Exploring a minibinder for a phage tail terminator

The target is a tail terminator protein, or possibly one domain of it, from the Caudoviricetes, the tailed phages. The site is centred on a beta strand and a neighbouring helix, flanked by loops, and it mixes nonpolar and charged side chains.

The target sequence: MDVEDIDPELMLMALLDDLGYTDTVIPEYKDFLEAEAEGSDKYWAGWDDILPIIVVNRLPAGGVTPDELQDRALMAVVVVGESRKHAHEVAKKVRKRILNGGHPFEITYTDEDGNQLGPFLIEPTSEVEPASLEPDIDPDNRFVEANYWMPISLRF

The starting design, a minibinder of 67 residues: HISDSEIESTIRYRRIEPDKLRVTLLLEVQGRYYAYELLIKAEKVEEAKPYVEEQLREFIERVKARN

Folding the sequences together gives this model.
Amino acid sequence: MDVEDIDPELMLMALLDDLGYTDTVIPEYKDFLEAEAEGSDKYWAGWDDILPIIVVNRLPAGGVTPDELQDRALMAVVVVGESRKHAHEVAKKVRKRILNGGHPFEITYTDEDGNQLGPFLIEPTSEVEPASLEPDIDPDNRFVEANYWMPISLRF
Amino acid sequence: HISDSEIESTIRYRRIEPDKLRVTLLLEVQGRYYAYELLIKAEKVEEAKPYVEEQLREFIERVKARN
Repeated sequence: MDVEDIDPELMLMALLDDLGYTDTVIPEYKDFLEAEAEGSDKYWAGWDDILPIIVVNRLPAGGVTPDELQDRALMAVVVVGESRKHAHEVAKKVRKRILNGGHPFEITYTDEDGNQLGPFLIEPTSEVEPASLEPDIDPDNRFVEANYWMPISLRF
Repeated sequence: HISDSEIESTIRYRRIEPDKLRVTLLLEVQGRYYAYELLIKAEKVEEAKPYVEEQLREFIERVKARN
């Protein structure tokens, strides 16, 4: 397994993908999002049309463990809701999914040529601290942030 | 043996470029999650649906074989 093939942000986005619009940034505008057939895409003309948004970033902490069996990623997850209450409701679902009672998560990617990358394994996670307020980015305080340790197996 | 009724599946289509879709197949089996992510060149979701549904069926069978 090549460490360069590991993408912690895409892995966590995939794990959370049915809970909201996952991205690595808060989207400003999506010109190529269009009305699609039932079942998958959110159609939107602006930011509020795709809520809840789940923003996932790897923070500059952690790294490969001394035994070289894991890459420990510190992940920030920000939920943006229609309201503070909505953001908290979604964040609770996100927390439950990420902490998943110690069951590992597995993901395989397929590139444009049909080649498989992975499977990549997320090992049992842990919570860093309770969710914090994000007071000044959203005037109605619709942001809920939490941080998680997400160990990724370097063996397959 | 795992039956089809014990597998929860979802399909999520995301347009990442005008001619590209990222499609996430997410399965839950007894509290475990498996994902299979596809990059598909398609201008419309309807063009990709038959292929995606076939991929989901094959993915479910692979997960069943491992459990």

However plausible they look, the structures and binding effects here are computed, not measured. In each trial a script mutates the reference, meaning the best design so far. Mutations are always in the binder, and target residues are identified as such.

In the starting model, the binder's third strand, around Tyr33 to Glu37, pairs through backbone hydrogen bonds with target Glu106, Thr108 and Thr110. Its first two strands reach Asp17 on the target helix, and Arg66 on its own helix forms a salt bridge with target Glu106.

What does alanine in place of Ile11 do? Prediction: Binding is reduced. Neither side chain at this first-strand position keeps a steady hold on the target, so the contacts do not explain the loss. Isoleucine suits strands better than alanine and may support the binder's own fold.

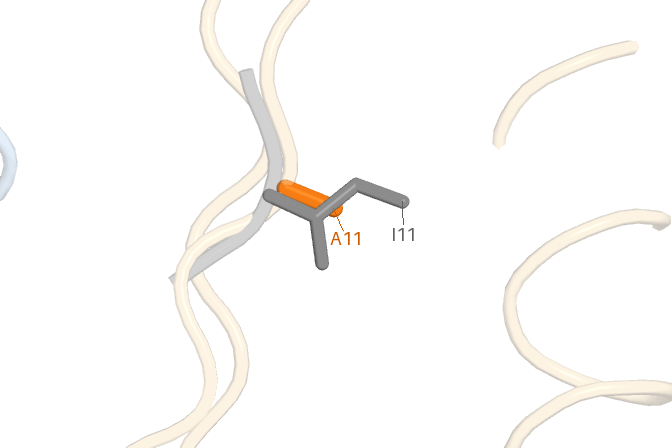
Alanine in place of Ile11, with the old side chain gray, the new one orange, and no target residue (blue in other close-ups) near enough to draw. In every panel, a dashed line is a polar contact in that particular model; only those that persist from model to model count as bonds in the text.

How does the design fare with leucine in place of Arg12 and serine in place of Ala35? Prediction: It is a far poorer predicted binder, with no reliable placement on the target. In the reference, Arg12 hydrogen-bonds to the backbone of target Asp17, while Ala35, in the paired strand, rests against target Phe105 and Ile107. Losing that bond or putting a hydroxyl in a nonpolar spot could each be costly.

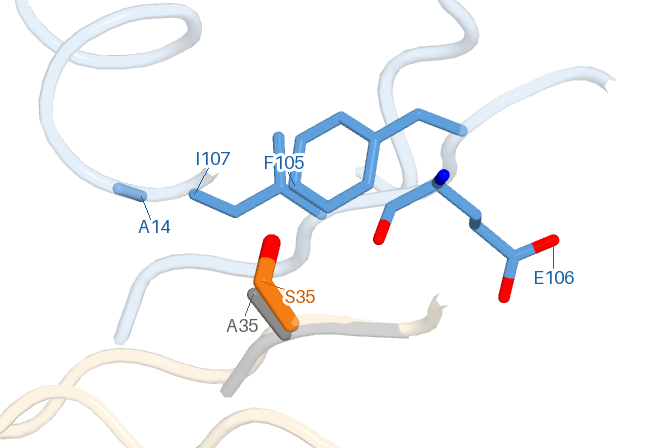
Serine in place of Ala35, overlaid on the reference pose beside target Ala14, Phe105 and Ile107.

What about glycine in place of Glu17 and methionine in place of Glu37? Prediction: Binding is improved, and this variant becomes the reference. Binder position 17 has no lasting target contact before or after. Met37 keeps the glutamate's backbone bonds and its contact with target Tyr109, and also reaches target Leu10 and Ala14. Elsewhere, Arg22 gains a hydrogen bond to the backbone of target Thr22, and Ala35 meets target Ala14. A flexible, nonpolar side chain probably suits this greasy patch better than a charged one, though neither mutation is tested alone.

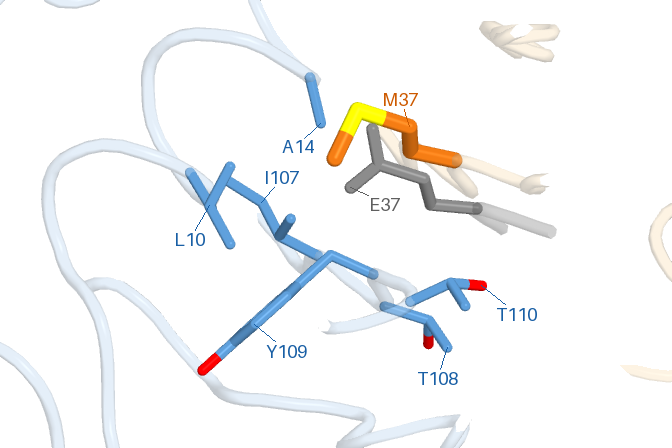
Methionine in place of Glu37, among target Leu10, Ala14 and Tyr109.

What happens with histidine in place of Ala35? Prediction: Binding is greatly reduced, and no dependable complex emerges. The alanine's methyl group sits against target Ala14 while its backbone bonds to target Glu106 and Thr108. A bulky, polar ring probably cannot fit there without disturbing the pairing.

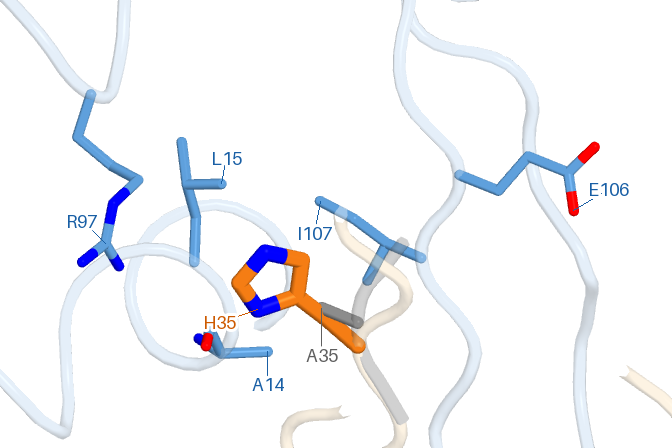
Histidine in place of Ala35, near target Ala14, Leu15, Arg97 and Ile107.

How does phenylalanine in place of Arg14 compare? Prediction: The variant is a much poorer predicted binder. From the first strand, Arg14 forms a salt bridge with target Asp17 and hydrogen bonds to the backbone of target Asp17 and Gly20. Phenylalanine still lies against target Asp17 and Tyr21 and adds target Trp44, but that packing apparently cannot replace the charge and hydrogen bonds.

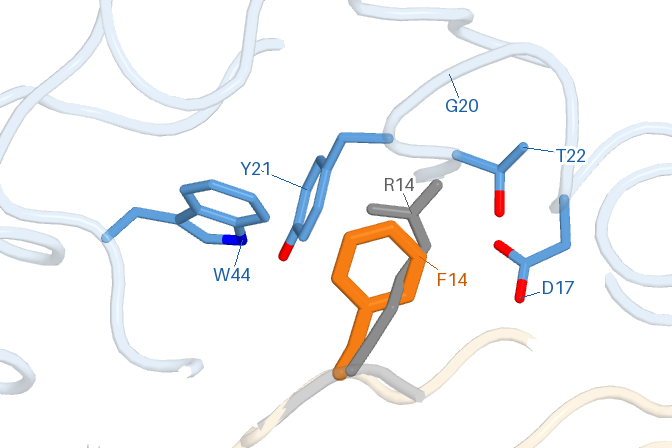
Phenylalanine in place of Arg14, with target Asp17, Gly20, Tyr21 and Trp44.

What follows from isoleucine in place of both Ala35 and Leu38? Prediction: The pair is predicted to weaken binding. Ile35 keeps the backbone bonds and extends its packing from target Ala14 to target Leu15 and Ile107, while position 38 only grazes target Thr110 either way. Arg15 even gains a salt bridge with target Asp41. More contacts need not mean a better fit, and crowding at position 35 may outweigh them.

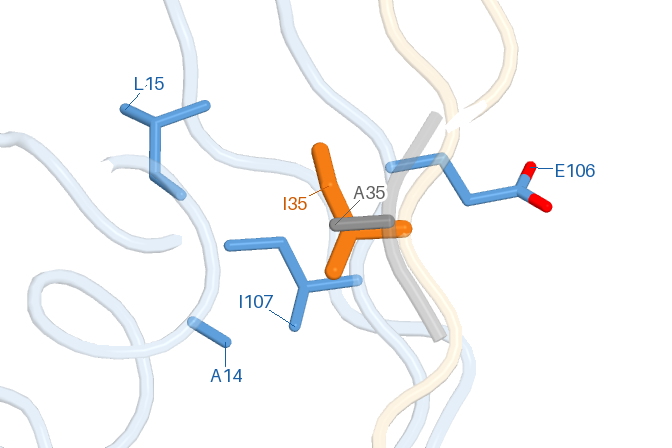
Isoleucine in place of Ala35, beside target Ala14, Leu15 and Ile107.

And phenylalanine in place of Leu26, with leucine in place of Ala35? Prediction: Binding is sharply reduced, and the binder's position becomes uncertain. In the reference, Leu26 on the second strand lightly brushes target Leu15, Asp18 and Arg97, and Ala35 meets target Ala14. Both mutations add bulk facing the target helix, so either might push the proteins apart.

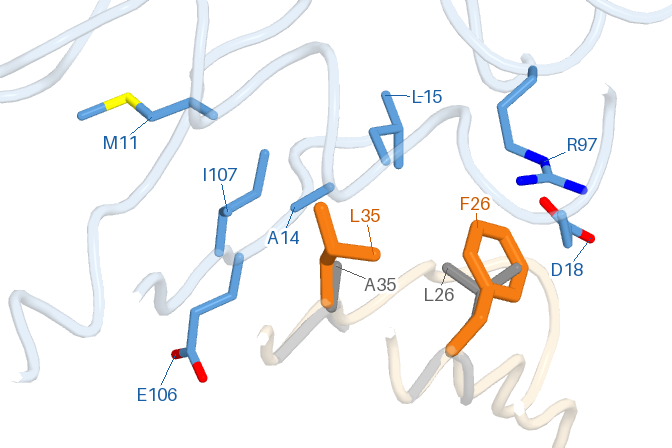
Phenylalanine in place of Leu26 and leucine in place of Ala35, overlaid on the reference pose near target Ala14, Leu15, Asp18 and Ile107.

What comes of phenylalanine in place of Met37 and glutamine in place of Leu38? Prediction: Together they are predicted to impair binding severely, leaving no trustworthy bound arrangement. Met37 nestles among target Leu10, Ala14 and Tyr109, whereas Leu38 hardly reaches target Thr110. A rigid ring may fit poorly where methionine can bend, but the glutamine could contribute too.

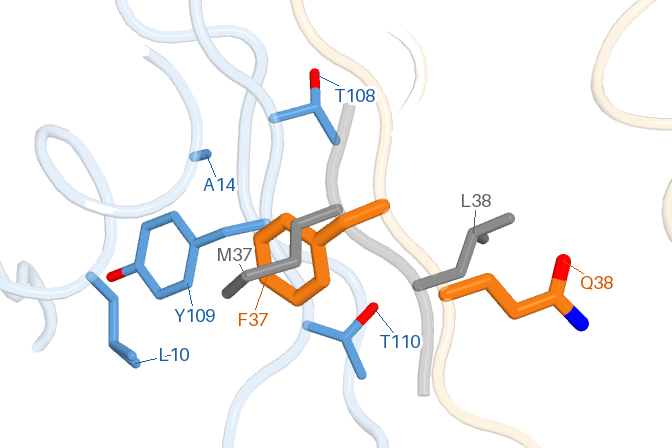
Phenylalanine in place of Met37 and glutamine in place of Leu38, overlaid on the reference pose by target Leu10, Ala14, Tyr109 and Thr110.

What does serine in place of Leu38 do? Prediction: It gives a better predicted binder, which becomes the reference. Like leucine, serine only skims target Thr110, and elsewhere Arg32 loses its contact with target His103. These contacts offer no explanation for the gain.

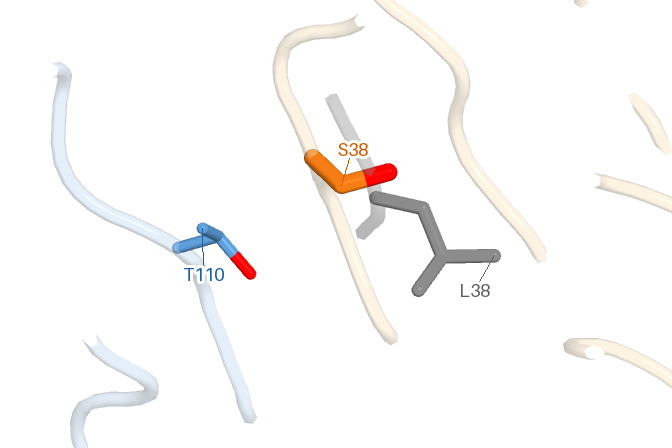
Serine in place of Leu38, next to target Thr110.

What is the effect of leucine in place of Ala35 on its own? Prediction: Binding is greatly reduced. Where alanine fits against target Ala14 within the paired strand, leucine yields no convincing complex. It is therefore damaging even without a mutation at position 26, probably because space between the strand and the target helix is tight.

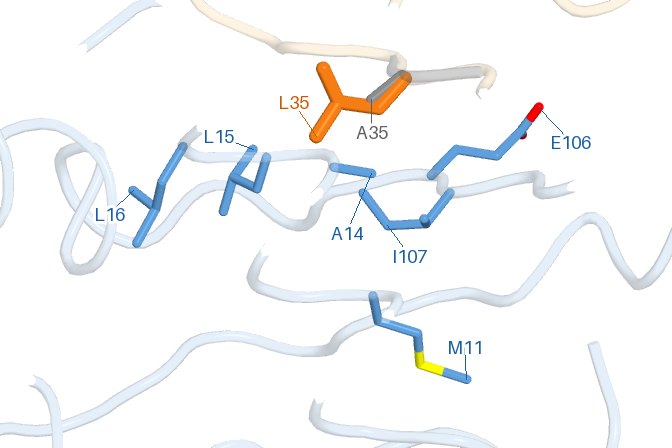
Leucine in place of Ala35, overlaid on the reference pose beside target Met11, Ala14, Leu15 and Ile107.

How about valine in place of Ala35 and glutamine in place of Arg66? Prediction: This is a far poorer predicted binder. Val35 preserves the backbone bonds and adds contacts with target Leu15 and Ile107. However, neutral Gln66 gives up the salt bridge with target Glu106, and Arg14 loses its packing against target Asp17. Crowding and the missing charge may both matter.

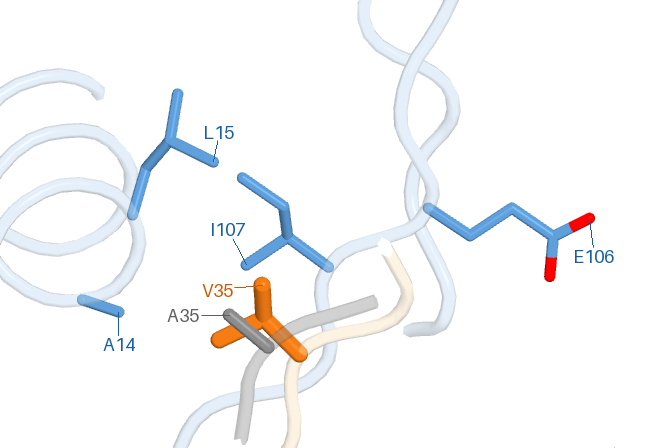
Valine in place of Ala35, with target Ala14, Leu15, Glu106 and Ile107.

What happens with asparagine in place of Tyr36 and phenylalanine in place of Leu39? Prediction: The pair is predicted to strengthen binding, and both mutations join the reference. Tyr36 lies against target Thr108 and Tyr109 and hydrogen-bonds to target Thr110, whereas the compact amide of Asn36 bonds to both threonines. Phe39 trades the leucine's contact with target Glu112 for a backbone bond with target Thr110.

At the strand's other end, Gly31 gains a backbone bond with target Gly102. Leu26 also settles against target Asp18, although Met37 leaves target Leu10. Longer backbone pairing may explain the gain, but neither mutation can take the credit alone.

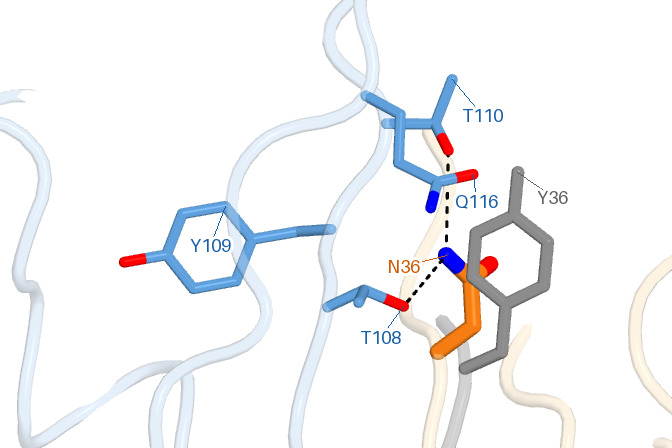
Asparagine in place of Tyr36, alongside target Thr108, Tyr109 and Thr110.

Where do methionine in place of Arg15 and tryptophan in place of Phe39 lead? Prediction: Binding is essentially unchanged, and the reference stays. Arg15 has only glancing contacts, while Met15 leans on target Lys42 and Tyr43. Trp39 keeps the backbone bond and adds packing against target Leu10 and Tyr109. Losses elsewhere, including the bond from Gly31 to target Gly102, may cancel these gains.

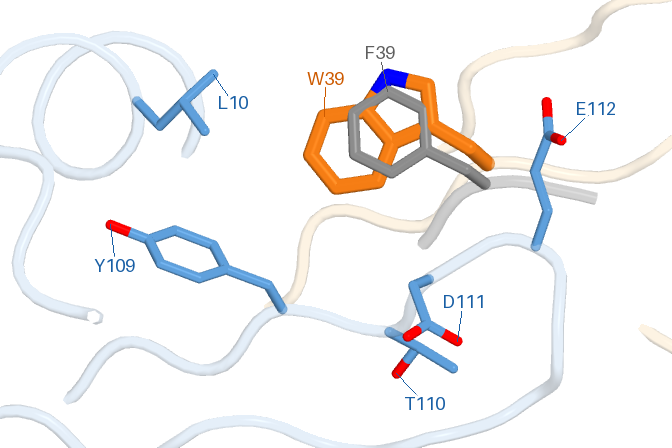
Tryptophan in place of Phe39, near target Leu10, Tyr109 and Thr110.

What of isoleucine in place of Ala35 with valine in place of Met37? Prediction: Binding is reduced. Both positions keep their backbone pairing, and Ile35 adds target Ile107, but the shorter Val37 touches target Tyr109 instead of reaching target Met13 and Ala14. The binder shifts, losing hydrogen bonds to the backbone of target Thr22 and Gly102. More bulk at one position and less reach at the other may seat it less well.

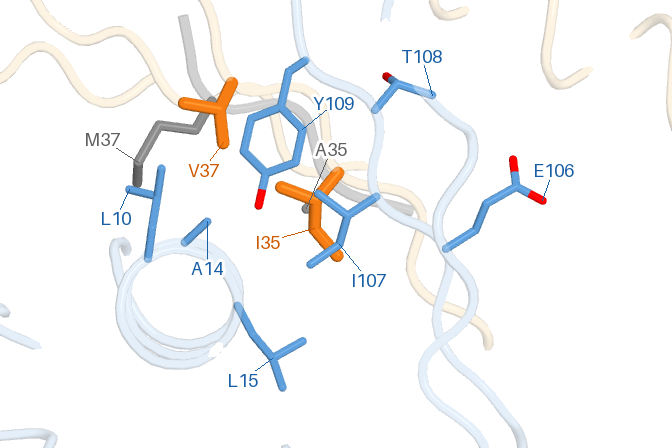
Isoleucine in place of Ala35 and valine in place of Met37, with target Ala14, Ile107 and Tyr109.

What does glutamate in place of both Lys20 and Arg62 do? Prediction: These charge reversals are predicted to impair binding. Lys20, on the second strand, forms a salt bridge with target Glu112, and Arg62, on the helix, just brushes target Gln116. Neither glutamate holds a steady contact, and Gly31 loses its bond to target Gly102. The broken salt bridge is a plausible cause, though it is not isolated.

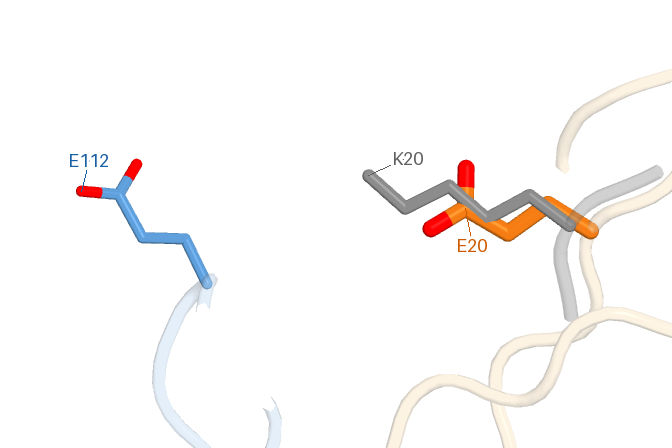
Glutamate in place of Lys20, shown with target Glu112.

How do methionine in place of Arg12 and alanine in place of Ser38 fare? Prediction: Binding is about the same, so neither is kept. Arg12 is only marginally in touch with target Asp17 in this reference, and Met12 rests on target Asp18 instead. Alanine, like serine, scarcely meets target Thr110. Both positions appear peripheral to this interface.

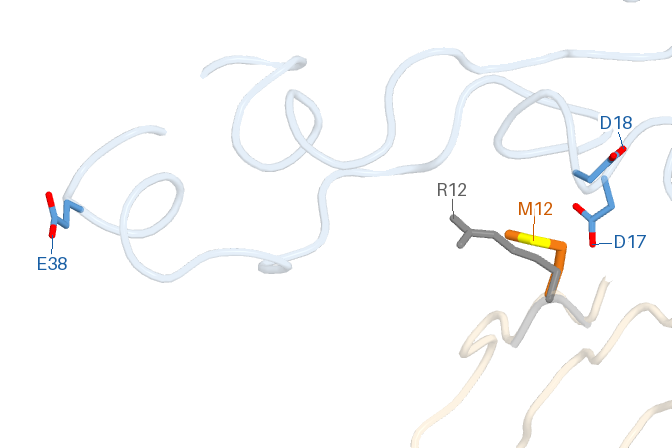
Methionine in place of Arg12, near target Asp17, Asp18 and Glu38.

The best design overall carries glycine in place of Glu17, asparagine in place of Tyr36, methionine in place of Glu37, serine in place of Leu38 and phenylalanine in place of Leu39. It is a far better predicted binder than the starting design, and its interface is modelled with confidence.

Its sequence: HISDSEIESTIRYRRIGPDKLRVTLLLEVQGRYYANMSFIKAEKVEEAKPYVEEQLREFIERVKARN

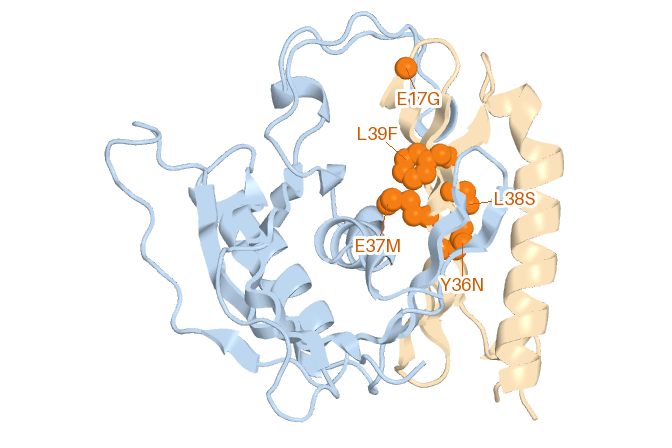
The whole final complex, with the target pale blue, the binder pale orange and the side chains that differ from the start as orange spheres.

For this target, the predictions favor a binder that pairs its backbone, from Gly31 to Phe39, with target Gly102, Glu106, Thr108 and Thr110. On the face toward the target helix, they favor tiny, nonpolar alanine at position 35 and flexible methionine at 37. Tyr33, never varied, covers target Leu15, Arg97 and Phe105. Hydrogen-bonding asparagine at 36 and phenylalanine at 39 are favored as a pair, and a small residue such as serine suffices at 38.

Around that strand, the models favor positive side chains facing the target's acids: Arg14 and Arg22 at target Asp17, Lys20 at target Glu112, and Arg66 at target Glu106. The evidence is clearest for Arg14, the only one mutated alone. The predictions argue against removing these charges, against bulk or polarity at position 35 and, less certainly, against a ring or a short branched side chain at 37. Extra packing is not expected to help when it costs backbone pairing or a salt bridge.